The surface this nanobody covers lies on the bacterial ribosome assembly RNA-binding protein YhbY, where two helices and their neighbouring loops present nonpolar side chains beside charged ones. All structures and binding effects described here come from computation, not experiment.

Target sequence: MLTPKQRKYLEKEAHEMTPTAFIGKNGLTATVVHAVVENIDKNELIKVKIQKDAPVDKREAAQKIAEASGAEIVRIIGGTIILFKPLKENSRFPLP

Starting nanobody: QVQLVESGGGLVQAGGSLRLSCGASGTSFRLVSWGWYRQASGKQRELVASIRIDKNTDYADSVKGRFTISRDNAKNTVYLQMNSLKPEDTAVYYCKALTLSEDGLDEYWGQGTQVTVSS

Here is the predicted structure of the unmutated complex.
């Protein structure tokens, strides 16, 4: 579980990032899940964009995708989910 | 389709232990994560413990140090070892599974099992 201080640090680090995965009109498909897993395993900190026509509740979708990818939810803002999964060694994002 | 079956509930004296089990059956799915939830009479359902495929666990503050969640991936089964039980642990306990299939992520719930802790 991330502390408030850790969330603030990660939000700052994510500020300039663009989304690398998208949840569209077909929802949380296997293709979307695999894309999130690949991206977060490589990059540790990513943004996932929920498109306007996605038939999902934002909080539920964030929880499910975090569970499926082994990530923590940093923040849900607008249609964007910020996810964090640090590498076990040599993480680019040393938590405060 | 996936079906979940809980077992292991019952009546126990305060300070005692119970072990809940939940098995998943069905075809063409992979277990992503499990959760145990409970609902006491007149209250909302609450998360008790969860375990992900990477075995990362999370616990409600009220059960930390007393309850342990574990999973057996070969048997598609999740367990909840409940030690040092208190009357306030009395509730219906539900297992939840998050699965991944060709159709994406789906969530399944068991029927619930009653746990009653007497003083």
């Amino acid at each position: 579980m991330l502390t408030p201080k850790q969330r603030k640090y990660l939000e700052k680090e994510a500020h300039e990032m663009t989304p690398t995965a998208f949840i569209g009109k077909n929802g949380l498909t296997a293709t979307v899940v695999h894309a999130v897993v690949e991206n977060i395993d490589k990059n540790e900190l990513i943004k996932v964009k929920i498109q306007k026509d996605a038939p999902v509740d934002k909080r539920e979708a964030a929880q499910k995708i975090a569970e499926a990818s082994g990530a923590e939810i940093v923040r849900i803002i607008g249609g964007t989910i910020i996810l964090f999964k640090p590498l076990k060694e040599n993480s680019r994002f040393p938590l405060p | 389709q996936v079906q979940l079956v809980e077992s292991g509930g019952g009546l126990v004296q305060a300070g005692g232990s119970l072990r809940l089990s939940c098995g998943a059956s069905g075809t063409s799915f992979r277990l992503v994560s499990w959760g145990w939830y409970r609902q006491a009479s007149g209250k909302q359902r609450e998360l008790v413990a969860s375990i992900r495929i990477d075995k990362n666990t999370d616990y409600a503050d009220s059960v930390k140090g007393r309850f342990t969640i574990s999973r057996d991936n070969a048997k598609n089964t999740v367990y909840l070892q409940m030690n040092s039980l208190k009357p306030e642990d009395t509730a219906v306990y539900y297992c939840k599974a998050l699965t991944l299939s060709e159709d994406g992520l789906d969530e399944y719930w068991g029927q619930g099992t009653q746990v009653t802790v007497s003083s």

Numbering is sequential along each chain, not by an antibody scheme. At the start, the binder's CDR3 loop meets target Leu28, Val33, Lys64, Glu67 and Ala68, while CDR1 and CDR2 gather around Glu67. Each trial changes the parent, meaning the best design so far.

## Trial 1: D103E/G104A

Problem: In the binder's CDR3, Asp103 grazes target Leu28, and Gly104 grazes Leu28, Thr29 and Ala30. Is D103E/G104A neutral for binding?

Solution: No, it is predicted to be beneficial, and becomes the parent. Glu103 makes a backbone-to-backbone hydrogen bond with target Ala30, while Ala104 keeps the same light contacts. The loop may sit better, though neither swap can be credited alone.

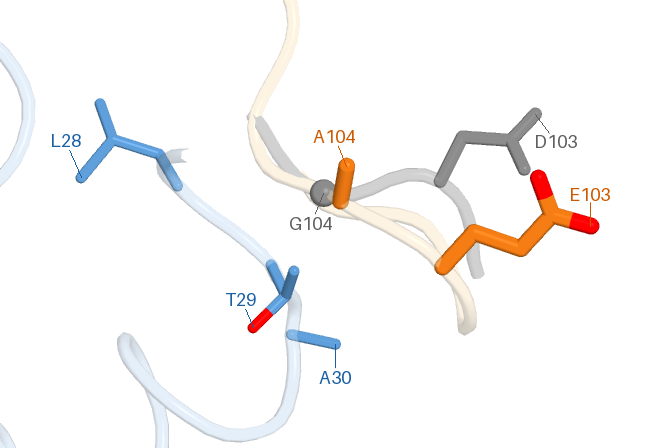
D103E/G104A, with old side chains in gray, new ones in orange, and target Leu28, Thr29 and Ala30 in blue. These views use one predicted model apiece and draw its polar contacts as dashes; the text goes by what most predictions agree on, which may be fewer bonds.

## Trial 2: L100Y/E107L

Problem: In CDR3, Leu100 rests against target Ala30 and Val33, and Glu107 against target Lys64. Would L100Y/E107L hurt the binder's grip?

Solution: Yes, predicted binding weakens greatly, and the parent stays. The variant has no reliable placement on the target. Tyrosine may be too bulky at 100, but the swaps are not tested separately.

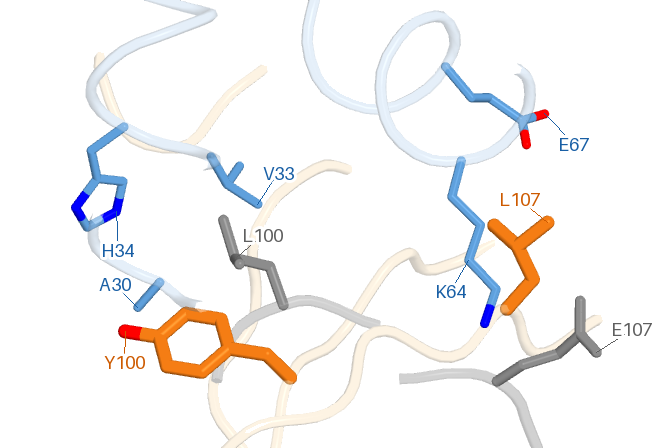
L100Y/E107L beside target Ala30, Val33, His34, Lys64 and Glu67.

## Trial 3: S33R/L105Q

Problem: CDR1's Ser33 hydrogen-bonds to target Glu67. CDR3's Leu105 nestles among target Leu28, Val33, Lys64 and Ala68. In what direction, if any, would S33R/L105Q move binding?

Solution: Sharply downward in the prediction, so both swaps are dropped. No dependable complex emerges. Polar glutamine probably suits the greasy patch poorly, although arginine may also contribute.

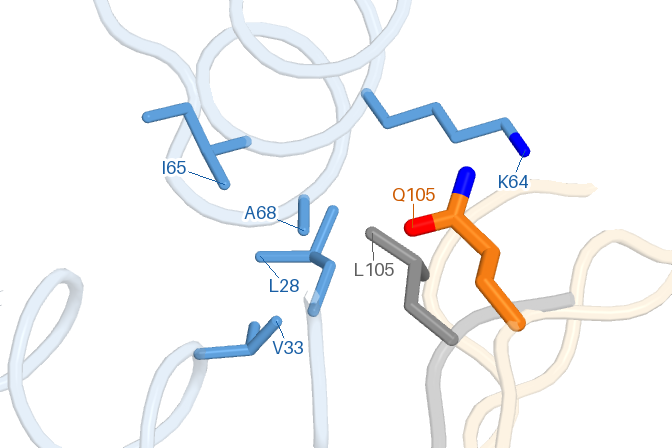
L105Q among target Leu28, Val33, Lys64, Ile65 and Ala68.

## Trial 4: E102P

Problem: CDR3's Glu102 only brushes target Ala30. Is E102P a neutral change?

Solution: Yes, predicted binding is about the same, and the parent is kept. Proline brushes Ala30 too, suggesting that the glutamate side chain adds little here.

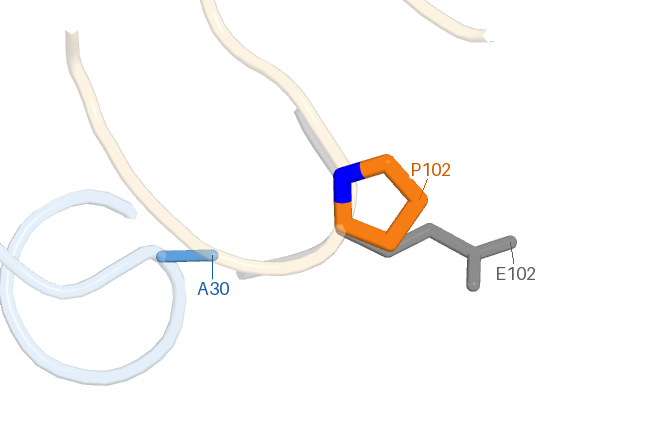
E102P next to target Ala30.

## Trial 5: L105T

Problem: Besides making its nonpolar contacts, binder Leu105 shares a backbone hydrogen bond with target Leu28. Would L105T loosen the binder's hold?

Solution: Yes, binding is expected to be far weaker, and leucine stays. The modelled placement becomes uncertain. Threonine, shorter and partly polar, probably cannot fill the space leucine occupies.

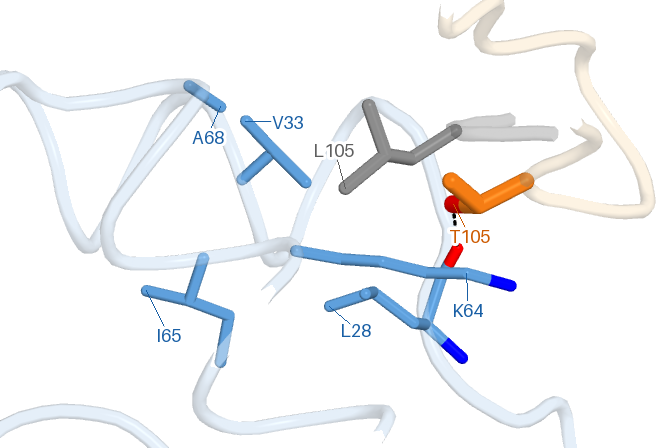
L105T with target Leu28, Val33, Lys64, Ile65 and Ala68.

## Trial 6: L100K/E107S

Problem: Binder Leu100 covers target Ala30 and Val33, while binder Glu107 leans on target Lys64. Which way, if any, would L100K/E107S move binding?

Solution: Far downward, as computed, and the parent stands. No trustworthy arrangement is found. Lysine's charge may be unwelcome on that nonpolar surface, though the serine could share responsibility.

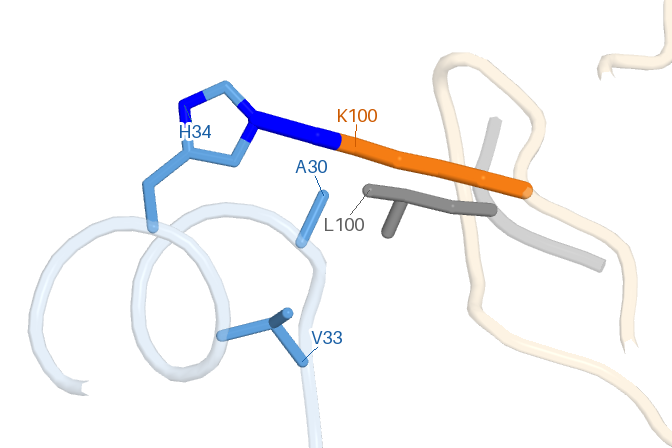
L100K near target Ala30, Val33 and His34.

## Trial 7: E103M

Problem: The backbone of binder Glu103 hydrogen-bonds to that of target Ala30. Is E103M neutral as far as binding goes?

Solution: No, it is predicted to be detrimental, so glutamate remains. Methionine keeps the same backbone bond, and the contacts do not explain the loss.

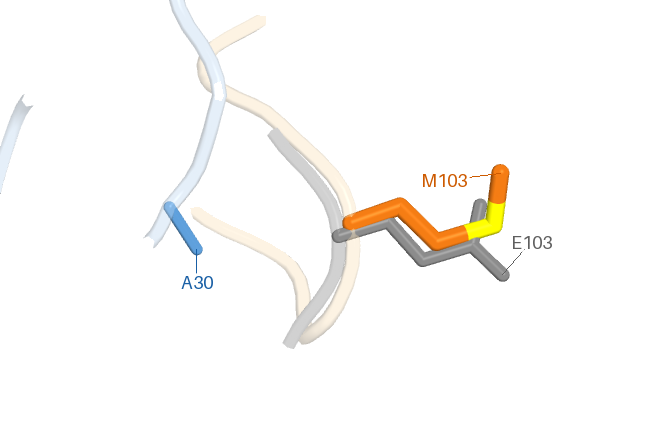
E103M beside target Ala30.

## Trial 8: L105I

Problem: Binder Leu105 touches target Leu28, Val33, Lys64 and Ala68. Would L105I, a swap to its isomer, hurt the grip?

Solution: Yes, modelled binding weakens greatly, and the swap is discarded. Ile105 retains only Val33, and the backbone bonds to target Leu28 and Ala30 disappear. New contacts from binder Arg52 to target Gly70 and binder Leu100 to target His34 do not compensate. Branching next to the backbone likely spoils the fit, so hydrophobicity alone seems insufficient.

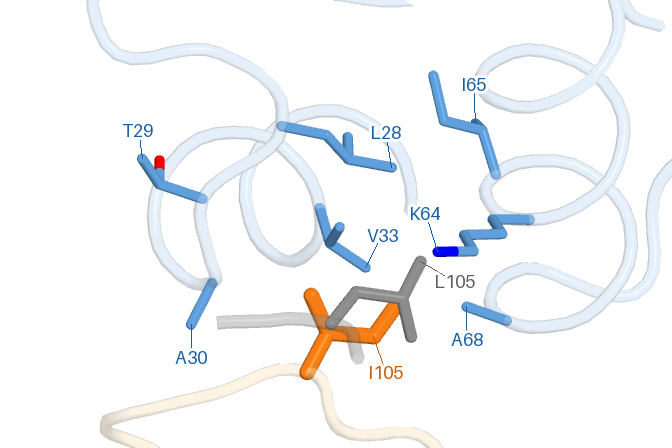
L105I amid target Leu28, Ala30, Val33, Lys64 and Ala68.

## Trial 9: S33Y

Problem: Binder Ser33 lies against target Glu67 and hydrogen-bonds to it. In what direction, if any, would S33Y move binding?

Solution: Upward, by prediction, giving a new parent. Tyr33 lies against Glu67 without that bond, and framework Tyr37 now supplies one. Binder Val32 loses its contacts, while binder Arg52 trades target Glu67 for Ser69 and nears the like-charged Lys85. The broad ring and the new bond plausibly outweigh these costs.

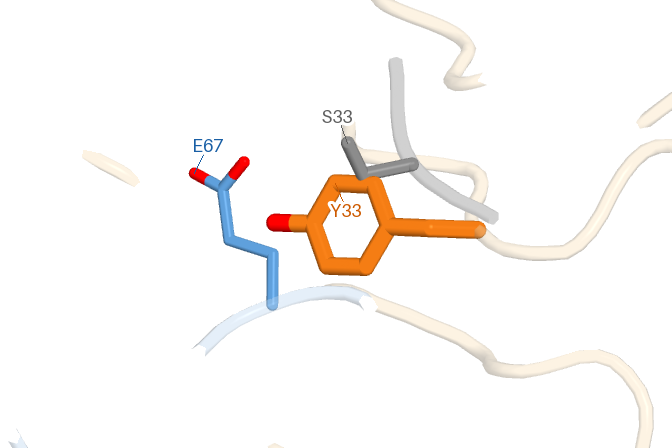
S33Y beside target Glu67.

## Trial 10: Y33L

Problem: Binder Tyr33 now rests on target Glu67. Is Y33L a neutral swap?

Solution: No, it is computed to be highly detrimental, and tyrosine stays. The binder cannot be placed with any certainty. Leucine may be a poor substitute for the ring's flat face and reach.

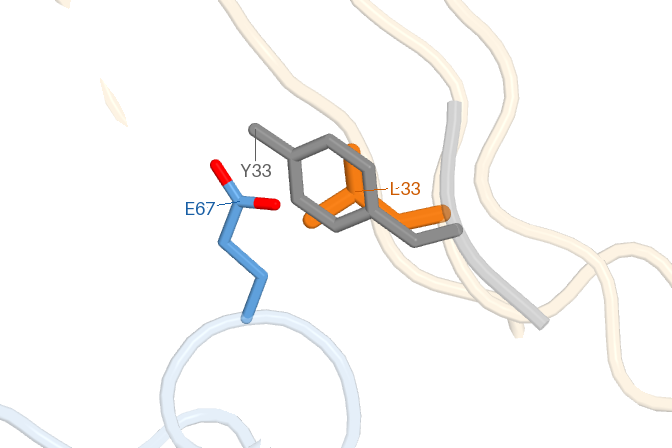
Y33L next to target Glu67.

## Trial 11: L98D

Problem: CDR3's Leu98 presses against target Lys64. Would L98D hurt the binder's grip?

Solution: Yes, predicted binding falls steeply, and the parent is retained. No convincing complex forms. Although aspartate could in principle pair with lysine, it removes nonpolar surface and probably brings negative charge close to target Glu67.

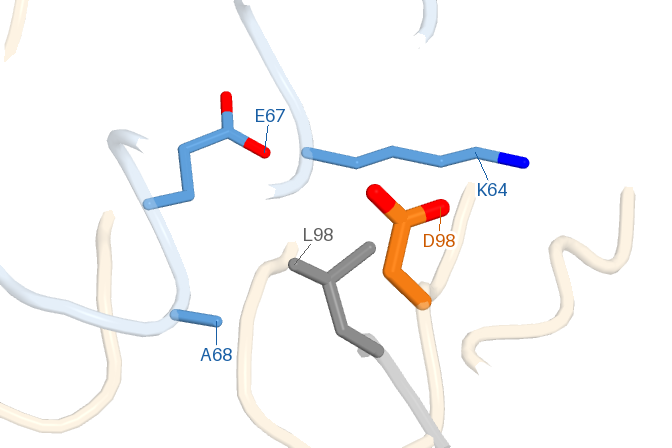
L98D with target Lys64, Glu67 and Ala68.

## Trial 12: E107A

Problem: In this parent, binder Glu107 sits close to target Glu67. Which way, if any, would E107A move binding?

Solution: Upward in the prediction, and the variant becomes the parent. Ala107 merely skims target Lys64, but binder Lys96 now meets target Glu67, and binder Leu98 reaches target Ala68. Relief of repulsion between the two glutamates is the likely reason.

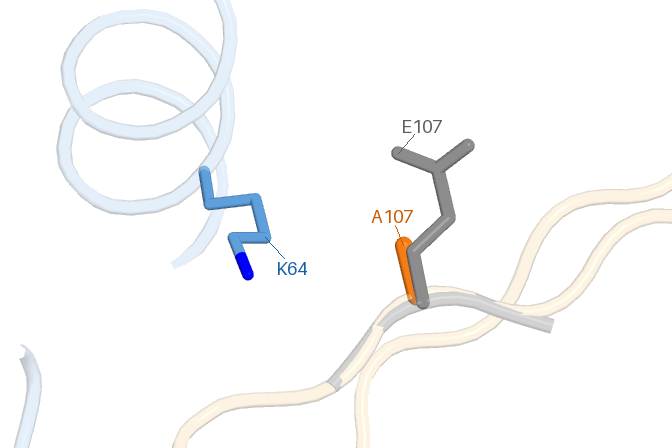
E107A near target Lys64.

## Trial 13: L105S

Problem: Binder Leu105 now contacts target Ile65 as well as Leu28, Val33, Lys64 and Ala68, and its backbone hydrogen-bonds to Leu28 and Lys64. Is L105S neutral for binding?

Solution: No, it is predicted to be very detrimental, and is not kept. Ser105 preserves both bonds and adds another to Leu28, but nestles against Leu28 alone. The binder shifts, losing the parent's backbone bond from Glu102 to target Ala30. An extra hydrogen bond apparently cannot replace nonpolar burial.

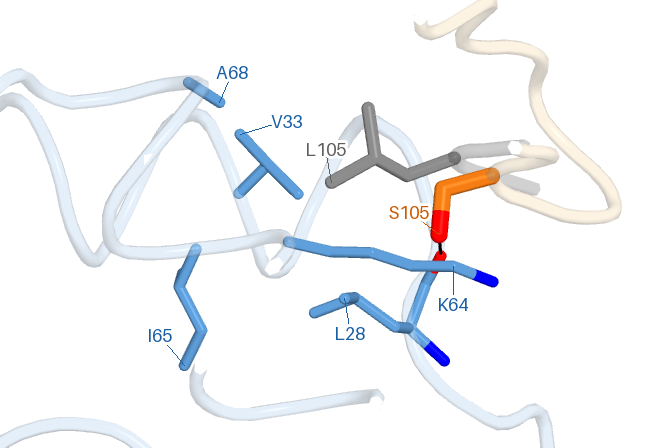
L105S among target Leu28, Val33, Lys64, Ile65 and Ala68.

## Trial 14: Y33I/A104T

Problem: Binder Tyr33 leans on target Glu67, and binder Ala104 lightly touches target Leu28 and Thr29. Would Y33I/A104T weaken the binder's hold?

Solution: Yes, a large loss is predicted, so the parent stays. The binding geometry is left unresolved. Losing the ring is a plausible cause, though threonine might also crowd the loop.

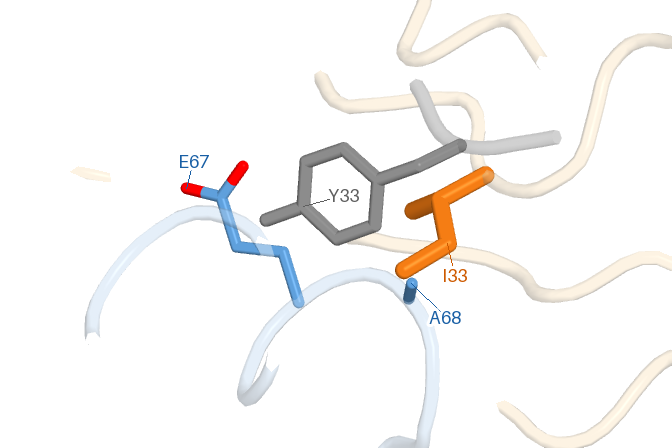
Y33I beside target Glu67 and Ala68.

## Trial 15: Y33I/N56H

Problem: Binder Tyr33 contacts target Glu67, while CDR2's Asn56 just reaches target Lys88. In what direction, if any, would Y33I/N56H move binding?

Solution: Steeply downward, as modelled, and neither swap is kept. Again there is no reliable placement. Y33I is never tried alone, but both pairings and Y33L point toward the loss of tyrosine.

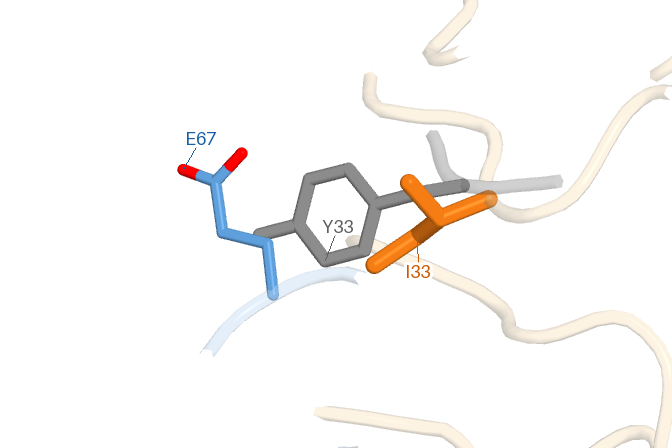
Y33I next to target Glu67.

## Trial 16: S101T

Problem: CDR3's Ser101 makes glancing contact with target Ala30. Is S101T a neutral change?

Solution: Yes, predicted binding holds roughly steady, and the parent remains. Threonine's contact is just as faint, so its extra methyl group probably finds little to touch.

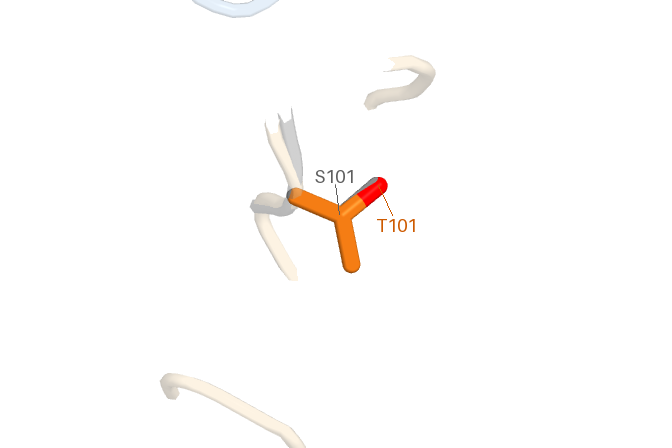
S101T, with no target residue close enough to be drawn.

## What the target wants

The best design comes from trial 12 and carries S33Y/D103E/G104A/E107A. It is predicted to bind far better than the starting nanobody, with a confidently modelled interface.

Final nanobody: QVQLVESGGGLVQAGGSLRLSCGASGTSFRLVYWGWYRQASGKQRELVASIRIDKNTDYADSVKGRFTISRDNAKNTVYLQMNSLKPEDTAVYYCKALTLSEEALDAYWGQGTQVTVSS

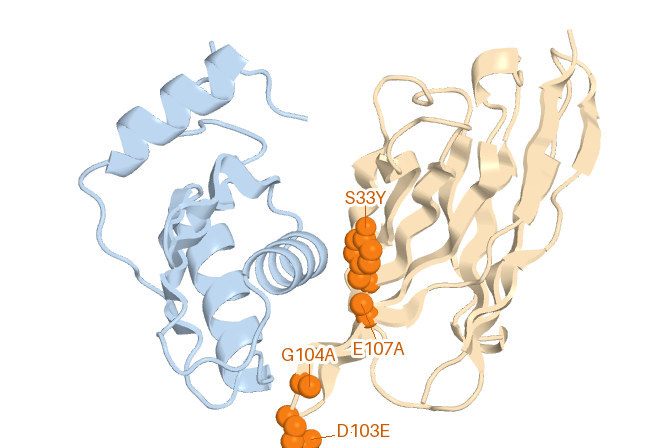
The whole final complex, with the target in pale blue, the binder in pale orange and side chains that differ from the start as orange spheres.

The predictions favor leucine at binder position 105, fitted among target Leu28, Val33, Lys64, Ile65 and Ala68. Nonpolar side chains flank it: binder Leu98 on target Lys64 and Ala68, and binder Leu100 on target Ala30 and Val33, although position 100 is only changed in paired swaps. CDR3 backbone bonds to target Leu28 and Ala30 appear to steady the loop. Binder Glu103 and Ala104 are favored as a pair, while positions 101 and 102 tolerate the swaps tried.

Around target Glu67, the predictions favor the binder's Tyr33 for packing, Tyr37 for a hydrogen bond and Lys96 for a salt bridge, with small, uncharged alanine at 107. They argue against polar or beta-branched side chains at binder position 105, aliphatic replacements for Tyr33, methionine at 103, and negative charge at 98 or 107, near the target's Glu67.